The starting design is an antibody Fv modelled against glutaredoxin 2 from Exiguobacterium. It rests on a helical face of the target, with its heavy-chain CDR-H3 loop reaching across to the neighbouring strands.

Target sequence: MMPSKEHTTLTLYSRPGCTLCEEAAFLLDFVLDEFPDWTFEEVNIEEDAALSLRFLYEIPVVMHQSEIWSYGKFETETIRNRLLEKS

Starting design: VH: EVQLVESGAEVKKPGSSVKVSCMASGGRIDGHILSWVRQAPGQGLEWMGGITPSDGTTNYAQKFQGRVTITADASTSTVYMELSSLRSEDTAVYYCARAFKKRLFSKGPHPLSVWGQGTTVTVSS VL: QSALTQPASLSGSPGQSITISCSGSSSDIGDDNSVSWYQQHPGKAPKLIIYDDSNRLSGVSDRLSGSKSGTTASLTISGLQAEDEADYYCSSNADNDKYVFGGGTKLTVL

The two are predicted to dock like this:
Amino acid sequence: MMPSKEHTTLTLYSRPGCTLCEEAAFLLDFVLDEFPDWTFEEVNIEEDAALSLRFLYEIPVVMHQSEIWSYGKFETETIRNRLLEKS
Amino acid sequence: EVQLVESGAEVKKPGSSVKVSCMASGGRIDGHILSWVRQAPGQGLEWMGGITPSDGTTNYAQKFQGRVTITADASTSTVYMELSSLRSEDTAVYYCARAFKKRLFSKGPHPLSVWGQGTTVTVSS
Amino acid sequence: QSALTQPASLSGSPGQSITISCSGSSSDIGDDNSVSWYQQHPGKAPKLIIYDDSNRLSGVSDRLSGSKSGTTASLTISGLQAEDEADYYCSSNADNDKYVFGGGTKLTVL
């Protein structure tokens, strides 16, 4: 039985020109190779004033549902451990 | 862990075609780009082309345009490369390799992070 | 010839450092291109070691480092060891969803 899409989708909050965000997207793709039922979607915070106010100095932000799993420099082991807990 | 498993070695005659398969084990192909890279004996790596399995989009190196066809079967997580009108110069090891699809803010495709073991194709009379 | 130019061979002694160059046109190696490096031991498939000009893949020795300046990318291997003896290829994304490779460098450790 496949879990619902919302339960296995992460959100990466990002913006154009964010070098750390580009690195985070690559590393997140690499981690999710170990977790084939999971995926992530990118959200451009510049397209929403509330998101910009909330995340501008925190991006890249990795979020699952309403819980922040990582912000700033991407930490592969932190994300991997969170994914293992959900498995 | 994702592994790319290629079909076995082939011996072919000039003028014939070869079709090599590449199966992704331990992962899905629908978030990736699959490429074929060949290496003639004692020579360097040569990119032939690739496919985005999620929408079937293909890109081919100009040198191989018209002779190579790359296809994908998402239900079996398998990509195929067919090279026609074989010549002795096509004797090489044929690798499949995988990169992640372009992300929203990335400058282009990511590097080829996972490689198959290679398929030796020998073209001789 | 290859779109990216590498020396065909280099050699060094154990413990030394060597640098493998990779040069190309500004459209192949420039501000908008990412350079990757691959290591290939005899009889084996290539293995990605450096991506995005300077980032080491997990599990790759910190003796290996990459850099890019102008239209030249470089792979430096410090403290040479026998296992570093291999062929090395640079690669870039020359066009959307396309790859170009350098001609390769055979590194011999004497």

Residues are numbered sequentially along each chain, not by an antibody convention. Heavy-chain Phe100, His110, Pro111 and Ser113 join light-chain Tyr51 and Leu57 around a hydrophobic patch formed by target Phe26 and Phe30. Nearby, heavy-chain Arg98 and Arg103 pair with target Asp33 and Asp29, respectively, while heavy-chain Phe105 lies against target Ser14, Arg15, Pro16 and Asn44.

Every structure and binding outcome here comes from computation, not experiment. Each trial makes a substitution in the reference, the best design so far, and is compared with it.

## Trial 1: heavy-chain Arg103Lys

In CDR-H3, Arg103 forms a salt bridge with target Asp29, hydrogen-bonds to the backbone of target Phe40, and packs against that residue and target Glu42. With lysine, predicted binding is stronger, and this variant becomes the reference.

Lys103 makes no lasting contact, but the pose shifts. Heavy-chain His32 and Arg98 now engage target Asp29, while heavy-chain Phe100 leaves target Phe30 and Asp33. The gain may come from freeing the aspartate for other partners.

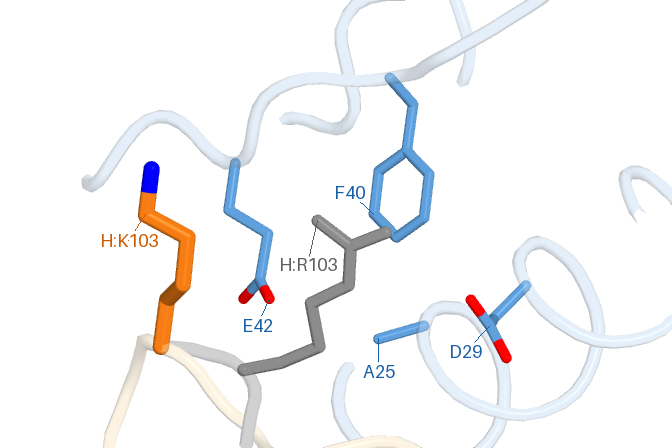
Heavy-chain Arg103Lys near target Ala25, Asp29, Phe40 and Glu42, with the old side chain gray, the new one orange and target residues blue. The close-ups each come from a single predicted structure, whose polar contacts are dashed; some don't hold up in repeat predictions, and the text doesn't count them.

## Trial 2: heavy-chain Ser106Ala

Ser106, also in CDR-H3, hydrogen-bonds through its backbone to target Glu22. Predicted binding is essentially unchanged with alanine, so the reference stays.

Ala106 has no persistent contact, and heavy-chain Ser113 loses touch with target Phe30. The backbone bond appears dispensable.

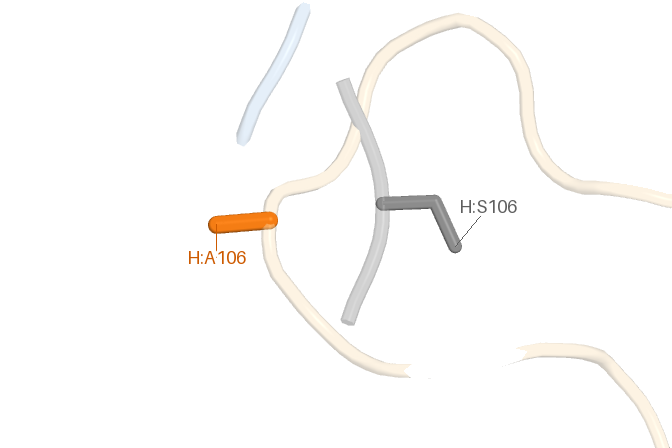
Heavy-chain Ser106Ala, with the old binder laid onto the new pose and no target residue close enough to draw.

## Trial 3: heavy-chain His110Met

The CDR-H3 residue His110 leans on target Phe26. Methionine leaves predicted binding about level and is not kept.

Met110 covers the same ring, suggesting that either side chain supplies enough surface. A new salt bridge between heavy-chain Lys102 and target Glu42, among other adjustments, brings no net gain.

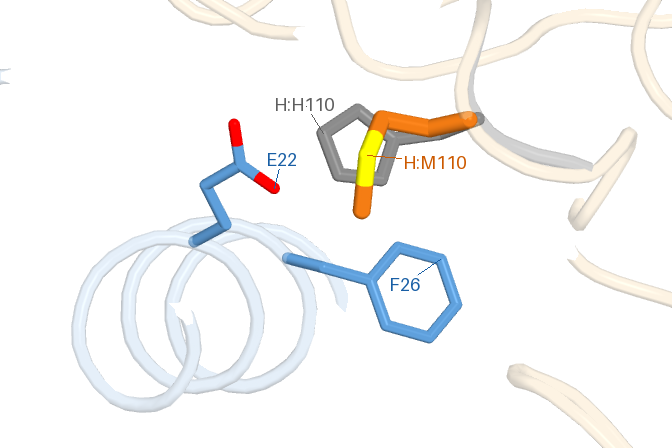
Heavy-chain His110Met beside target Glu22 and Phe26.

## Trial 4: light-chain Asn55Thr

From CDR-L2, Asn55 hydrogen-bonds to target Glu23. Predicted binding is weaker with threonine, and asparagine stays.

Thr55 only grazes the glutamate, and light-chain Tyr51 loses its own hold on it. The shorter, branched side chain probably cannot sustain the polar network around this acid.

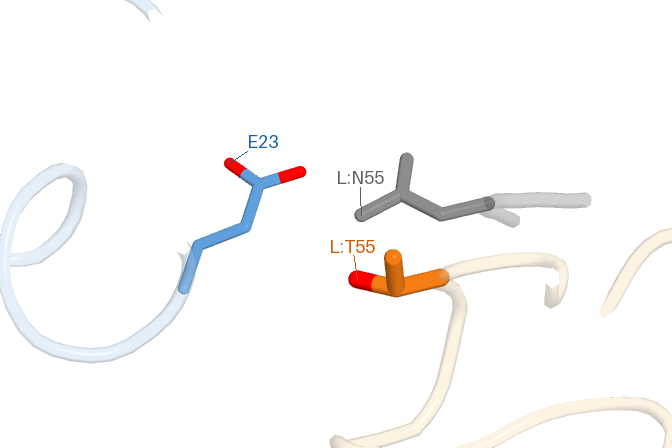
Heavy-chain partner aside, the close-up shows light-chain Asn55Thr beside target Glu23.

## Trial 5: heavy-chain Arg98Gly

At the base of CDR-H3, Arg98 forms salt bridges with target Asp29 and Asp33. Glycine makes predicted binding much weaker and is rejected.

The variant cannot be placed on the target with confidence. A likely explanation is that glycine removes the positive charge facing these acids and also loosens the foot of the loop.

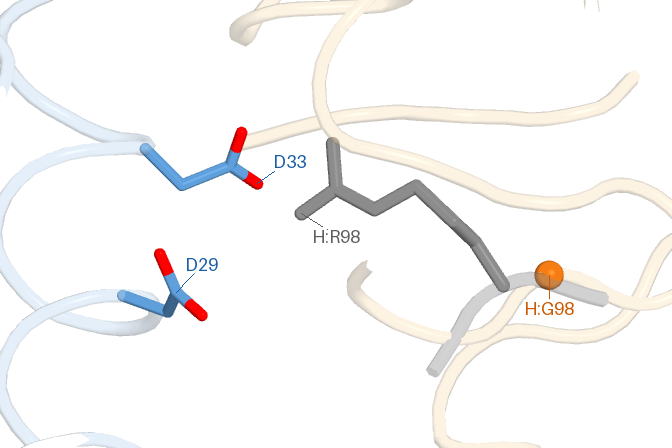
Heavy-chain Arg98Gly with target Asp29 and Asp33.

## Trial 6: heavy-chain Leu34Phe

Leu34 in CDR-H1 has no regular contact with the target. Predicted binding hardly moves with phenylalanine, and the reference stands.

Phe34 makes no lasting contact either, so its extra bulk presumably has nothing to offer the interface.

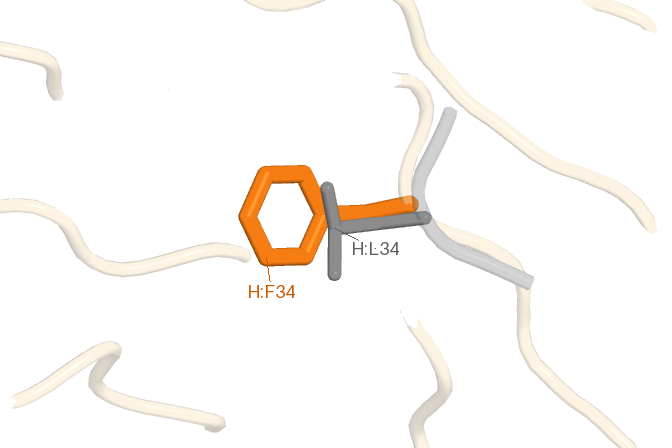
Heavy-chain Leu34Phe, with no target residue near enough to draw.

## Trial 7: light-chain Tyr51Gly

The framework residue Tyr51 hydrogen-bonds to target Glu23 and packs against target Glu23, Phe26 and Leu27. With glycine, predicted binding is far weaker, so tyrosine remains.

No reliable pose emerges. Removing the side chain probably leaves a gap against the helix, with neither a ring for packing nor a hydroxyl for the acid.

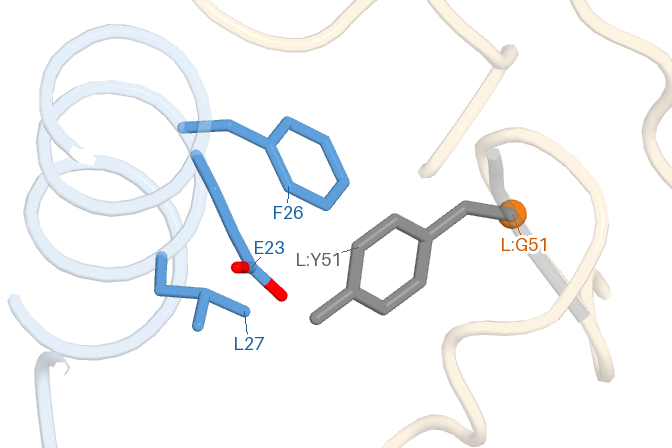
Light-chain Tyr51Gly laid onto the earlier pose, near target Glu23, Phe26 and Leu27.

## Trial 8: light-chain Leu57Glu

Leu57 in CDR-L2 sits against target Phe26 and Phe30. Glutamate gives weaker predicted binding and is dropped.

Glu57 merely brushes target Phe30. The pose shifts, parting heavy-chain His32 from target Asp29 and bringing heavy-chain Arg28 near the like-charged target Lys5. A carboxylate is probably a poor match for this hydrophobic patch.

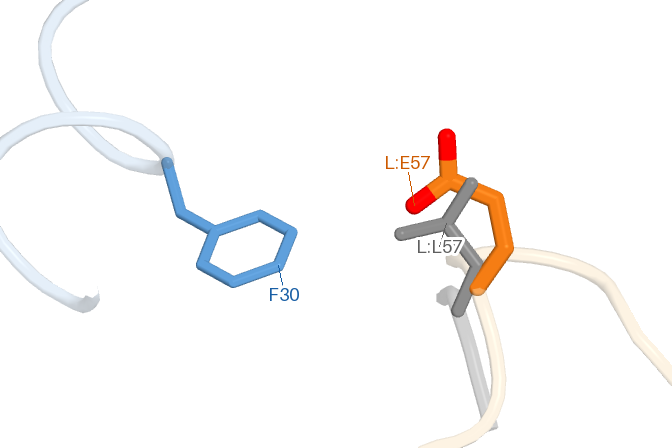
Light-chain Leu57Glu near target Phe30, with the old binder laid onto the new pose.

## Trial 9: heavy-chain Phe100Arg

Phe100 in CDR-H3 lies between helix and strand, touching target Ala25, Phe26, Asp29 and Phe40. Predicted binding is weaker with arginine, and the reference holds.

Arg100 gains a salt bridge with target Asp29 and still meets target Phe40, but leaves target Ala25 and Phe26. Light-chain Tyr51 also loses target Glu23. An aromatic ring seems to fill this site better than a flexible, charged chain, even with an acid nearby.

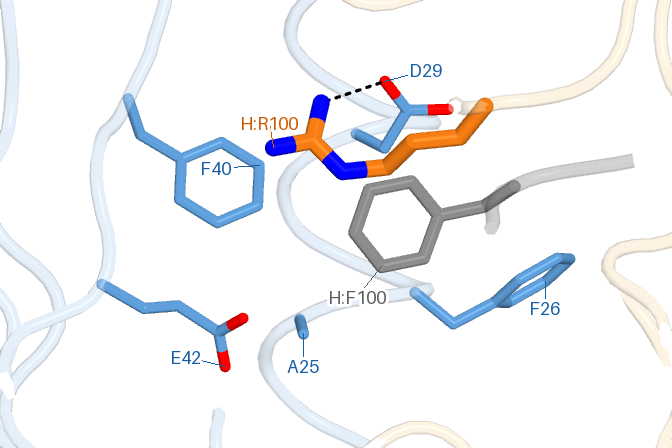
Heavy-chain Phe100Arg among target Ala25, Phe26, Asp29, Phe40 and Glu42.

## Trial 10: heavy-chain Arg98Glu

This trial returns to Arg98 and its salt bridges with target Asp29 and Asp33. Reversing the charge makes predicted binding weaker, so arginine stays.

Glu98 sits close to target Asp33, where repulsion is expected. Yet glycine costs more, which suggests that this position needs a side chain's structural support as well as a positive charge.

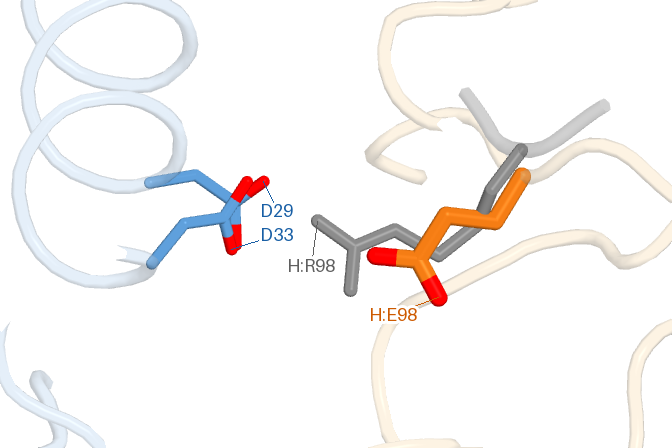
Heavy-chain Arg98Glu facing target Asp29 and Asp33.

## Trial 11: heavy-chain Ser106Phe

Ser106, with its backbone hydrogen bond to target Glu22, now gives way to a large aromatic residue. Predicted binding is about the same, and serine is retained.

Phe106 rests against target Glu22 instead. Since alanine is also neutral, this position appears tolerant of both small and large side chains.

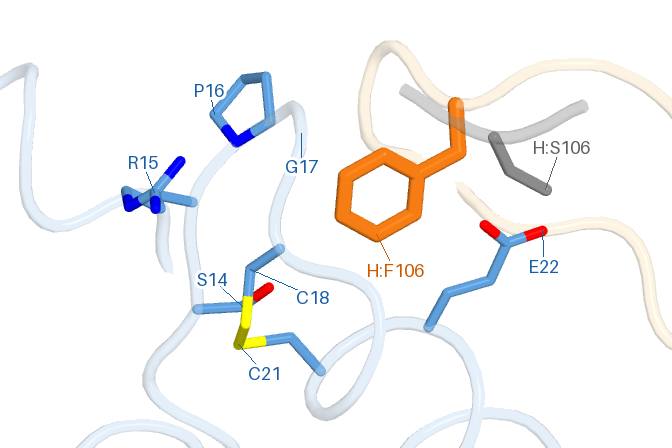
Heavy-chain Ser106Phe near target Ser14, Arg15, Pro16, Gly17, Cys18, Cys21 and Glu22.

## Trial 12: heavy-chain Ser113Thr

Near the end of CDR-H3, Ser113 touches target Phe26 and Phe30. Threonine makes predicted binding stronger and joins heavy-chain Lys103 in the new reference.

Thr113 meets the same rings, and its added methyl group may fit them more snugly. Heavy-chain Lys102 also gains a salt bridge with target Glu42, although that pairing appears in trial 3 without a net benefit.

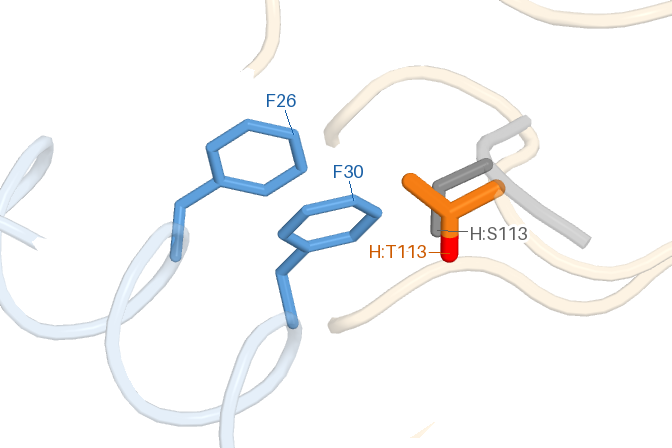
Heavy-chain Ser113Thr against target Phe26 and Phe30.

## Trial 13: light-chain Tyr51Leu

Tyr51 still hydrogen-bonds to target Glu23 and packs on target Glu23, Phe26 and Leu27. Predicted binding is much weaker with leucine, which is discarded.

Leu51 reaches only target Phe26. Light-chain Asn55 and Ser58 also lose their hydrogen bonds to target Glu23 and Glu77, respectively. Hydrophobicity alone seems insufficient here, though neither this variant nor glycine separates the role of the ring from that of the hydroxyl.

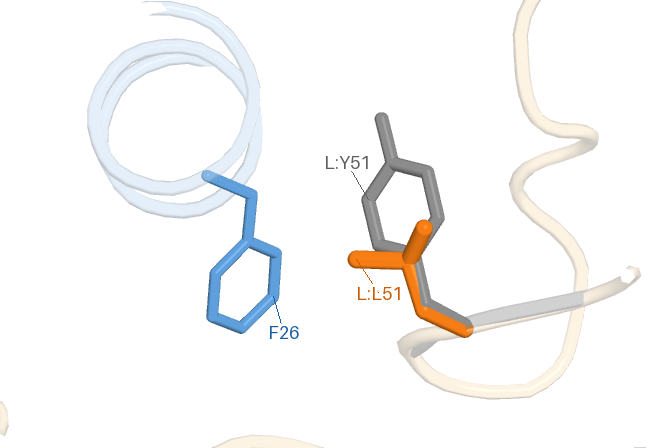
Light-chain Tyr51Leu near target Phe26, with the old binder laid onto the new pose.

## Trial 14: heavy-chain Arg28Met

In the current reference, Arg28 of CDR-H1 forms salt bridges with target Asp29 and Asp33 and hydrogen-bonds to the backbone of the former. Methionine leaves predicted binding little changed and is not adopted.

Met28 makes no sustained contact. The lost bridges may matter little because heavy-chain Arg98 already pairs with the same acids.

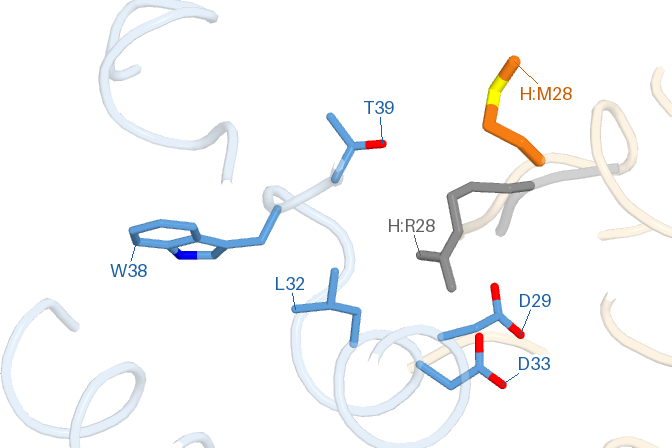
Heavy-chain Arg28Met near target Asp29, Leu32, Asp33, Trp38 and Thr39.

## Trial 15: heavy-chain Arg28Gln

The same arginine, paired with target Asp29 and Asp33, is replaced by a neutral polar residue. Predicted binding again holds level, and so the reference stays.

Gln28 does not settle on the target either. Together, these variants suggest that a salt bridge visible in a model can contribute very little.

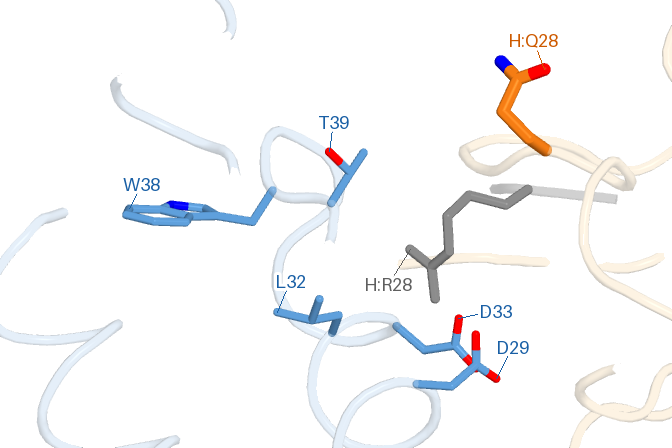
Heavy-chain Arg28Gln near target Asp29, Leu32, Asp33, Trp38 and Thr39.

## Trial 16: light-chain Leu57Phe

Leu57 continues to pack against target Phe26 and Phe30. With phenylalanine, predicted binding is weaker, and leucine is kept.

Phe57 touches both rings, so its own contacts do not explain the loss. Elsewhere, heavy-chain Lys102 parts from target Glu42 and light-chain Ser58 from target Glu77. The larger ring may disturb the surrounding fit, implying that shape matters here alongside hydrophobicity.

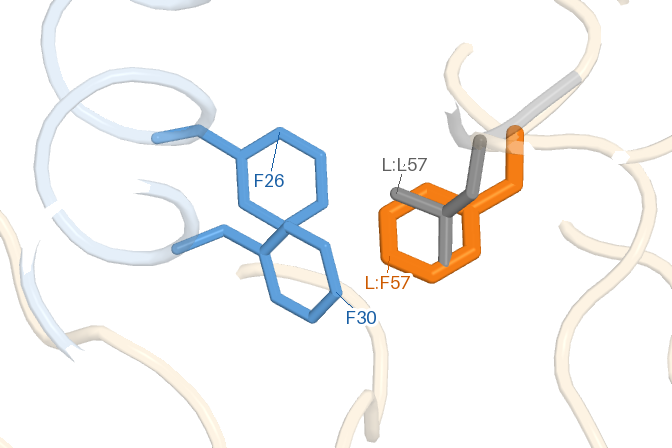
Light-chain Leu57Phe against target Phe26 and Phe30.

## Trial 17: heavy-chain Phe100Tyr

Phe100 contacts target Ala25, Phe26, Asp29 and Phe40, and this substitution adds a hydroxyl to its ring. Predicted binding is stronger, making the variant the reference.

Tyr100 gives up target Phe26 but keeps the rest, and now packs against and hydrogen-bonds to target Glu42. Heavy-chain Lys102 switches from that acid to target Glu22, while heavy-chain Lys103 and Leu104 reach target Glu42 and Ser14, respectively. Unlike arginine, tyrosine preserves the aromatic shape while adding a polar bond, which probably accounts for the gain.

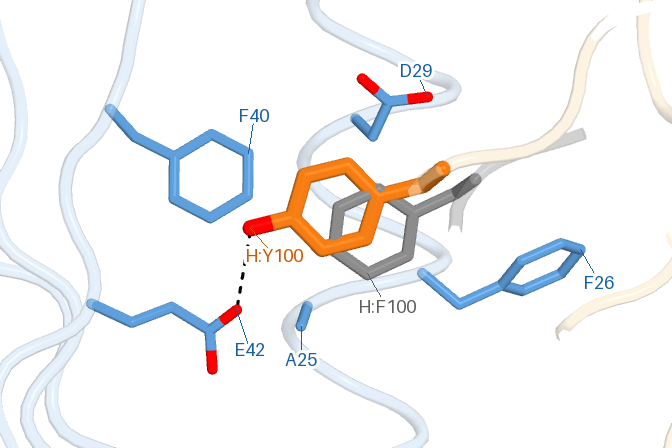
Heavy-chain Phe100Tyr among target Ala25, Phe26, Asp29, Phe40 and Glu42.

## Trial 18: heavy-chain His32Met

His32 in CDR-H1 packs against target Asp29 and hydrogen-bonds to it. Methionine yields weaker predicted binding and is set aside.

Met32 has no stable contact, and the pose moves. Heavy-chain Arg98 loses target Asp29, while heavy-chain Tyr100 slides from target Ala25 and Phe40 toward target Phe26 and Asp33. The histidine's hydrogen bond, which methionine cannot replace, likely helps hold its neighbours in position.

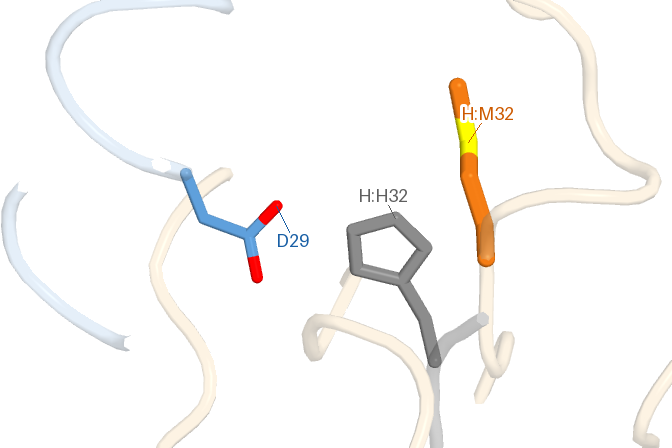
Heavy-chain His32Met beside target Asp29.

## What this target wants

The best design carries heavy-chain Phe100Tyr/Arg103Lys/Ser113Thr. Its predicted binding is much stronger than that of the starting design, and its interface is modelled with confidence.

Final design: VH: EVQLVESGAEVKKPGSSVKVSCMASGGRIDGHILSWVRQAPGQGLEWMGGITPSDGTTNYAQKFQGRVTITADASTSTVYMELSSLRSEDTAVYYCARAYKKKLFSKGPHPLTVWGQGTTVTVSS VL: QSALTQPASLSGSPGQSITISCSGSSSDIGDDNSVSWYQQHPGKAPKLIIYDDSNRLSGVSDRLSGSKSGTTASLTISGLQAEDEADYYCSSNADNDKYVFGGGTKLTVL

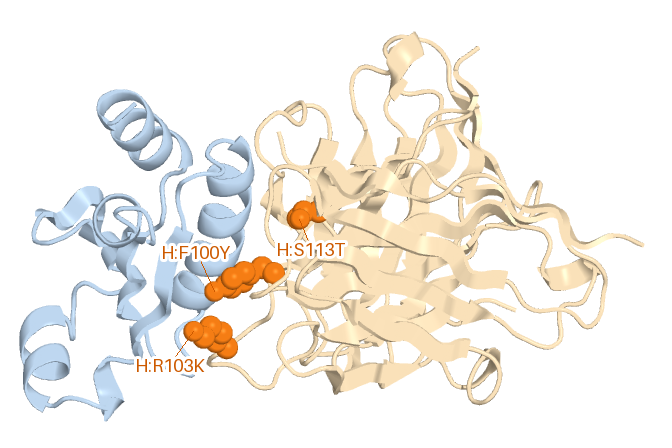
The whole final complex, with the target pale blue, the binder pale orange and side chains that differ from the start as orange spheres.

The predictions favor closely fitted cover over target Phe26 and Phe30, supplied by leucine at light-chain 57 and threonine at heavy-chain 113. They also favor tyrosines where hydrophobic surface borders an acid: light-chain 51 at target Glu23, supported by light-chain Asn55, and heavy-chain 100 at target Glu42.

Target Asp29 and Asp33 are best met by arginine at heavy-chain 98, with histidine at heavy-chain 32 bonding to the first. Lysine is preferred to arginine at heavy-chain 103, apparently because it lets this arrangement form. Heavy-chain 28, 34, 106 and 110 tolerate the substitutions tried, without benefit.

The predictions argue against stripping the side chain from heavy-chain 98 or light-chain 51, placing an acid opposite the target's aspartates or phenylalanines, and putting a bulkier ring at light-chain 57. They also disfavor trading the aromatic ring at heavy-chain 100 for an extra salt bridge.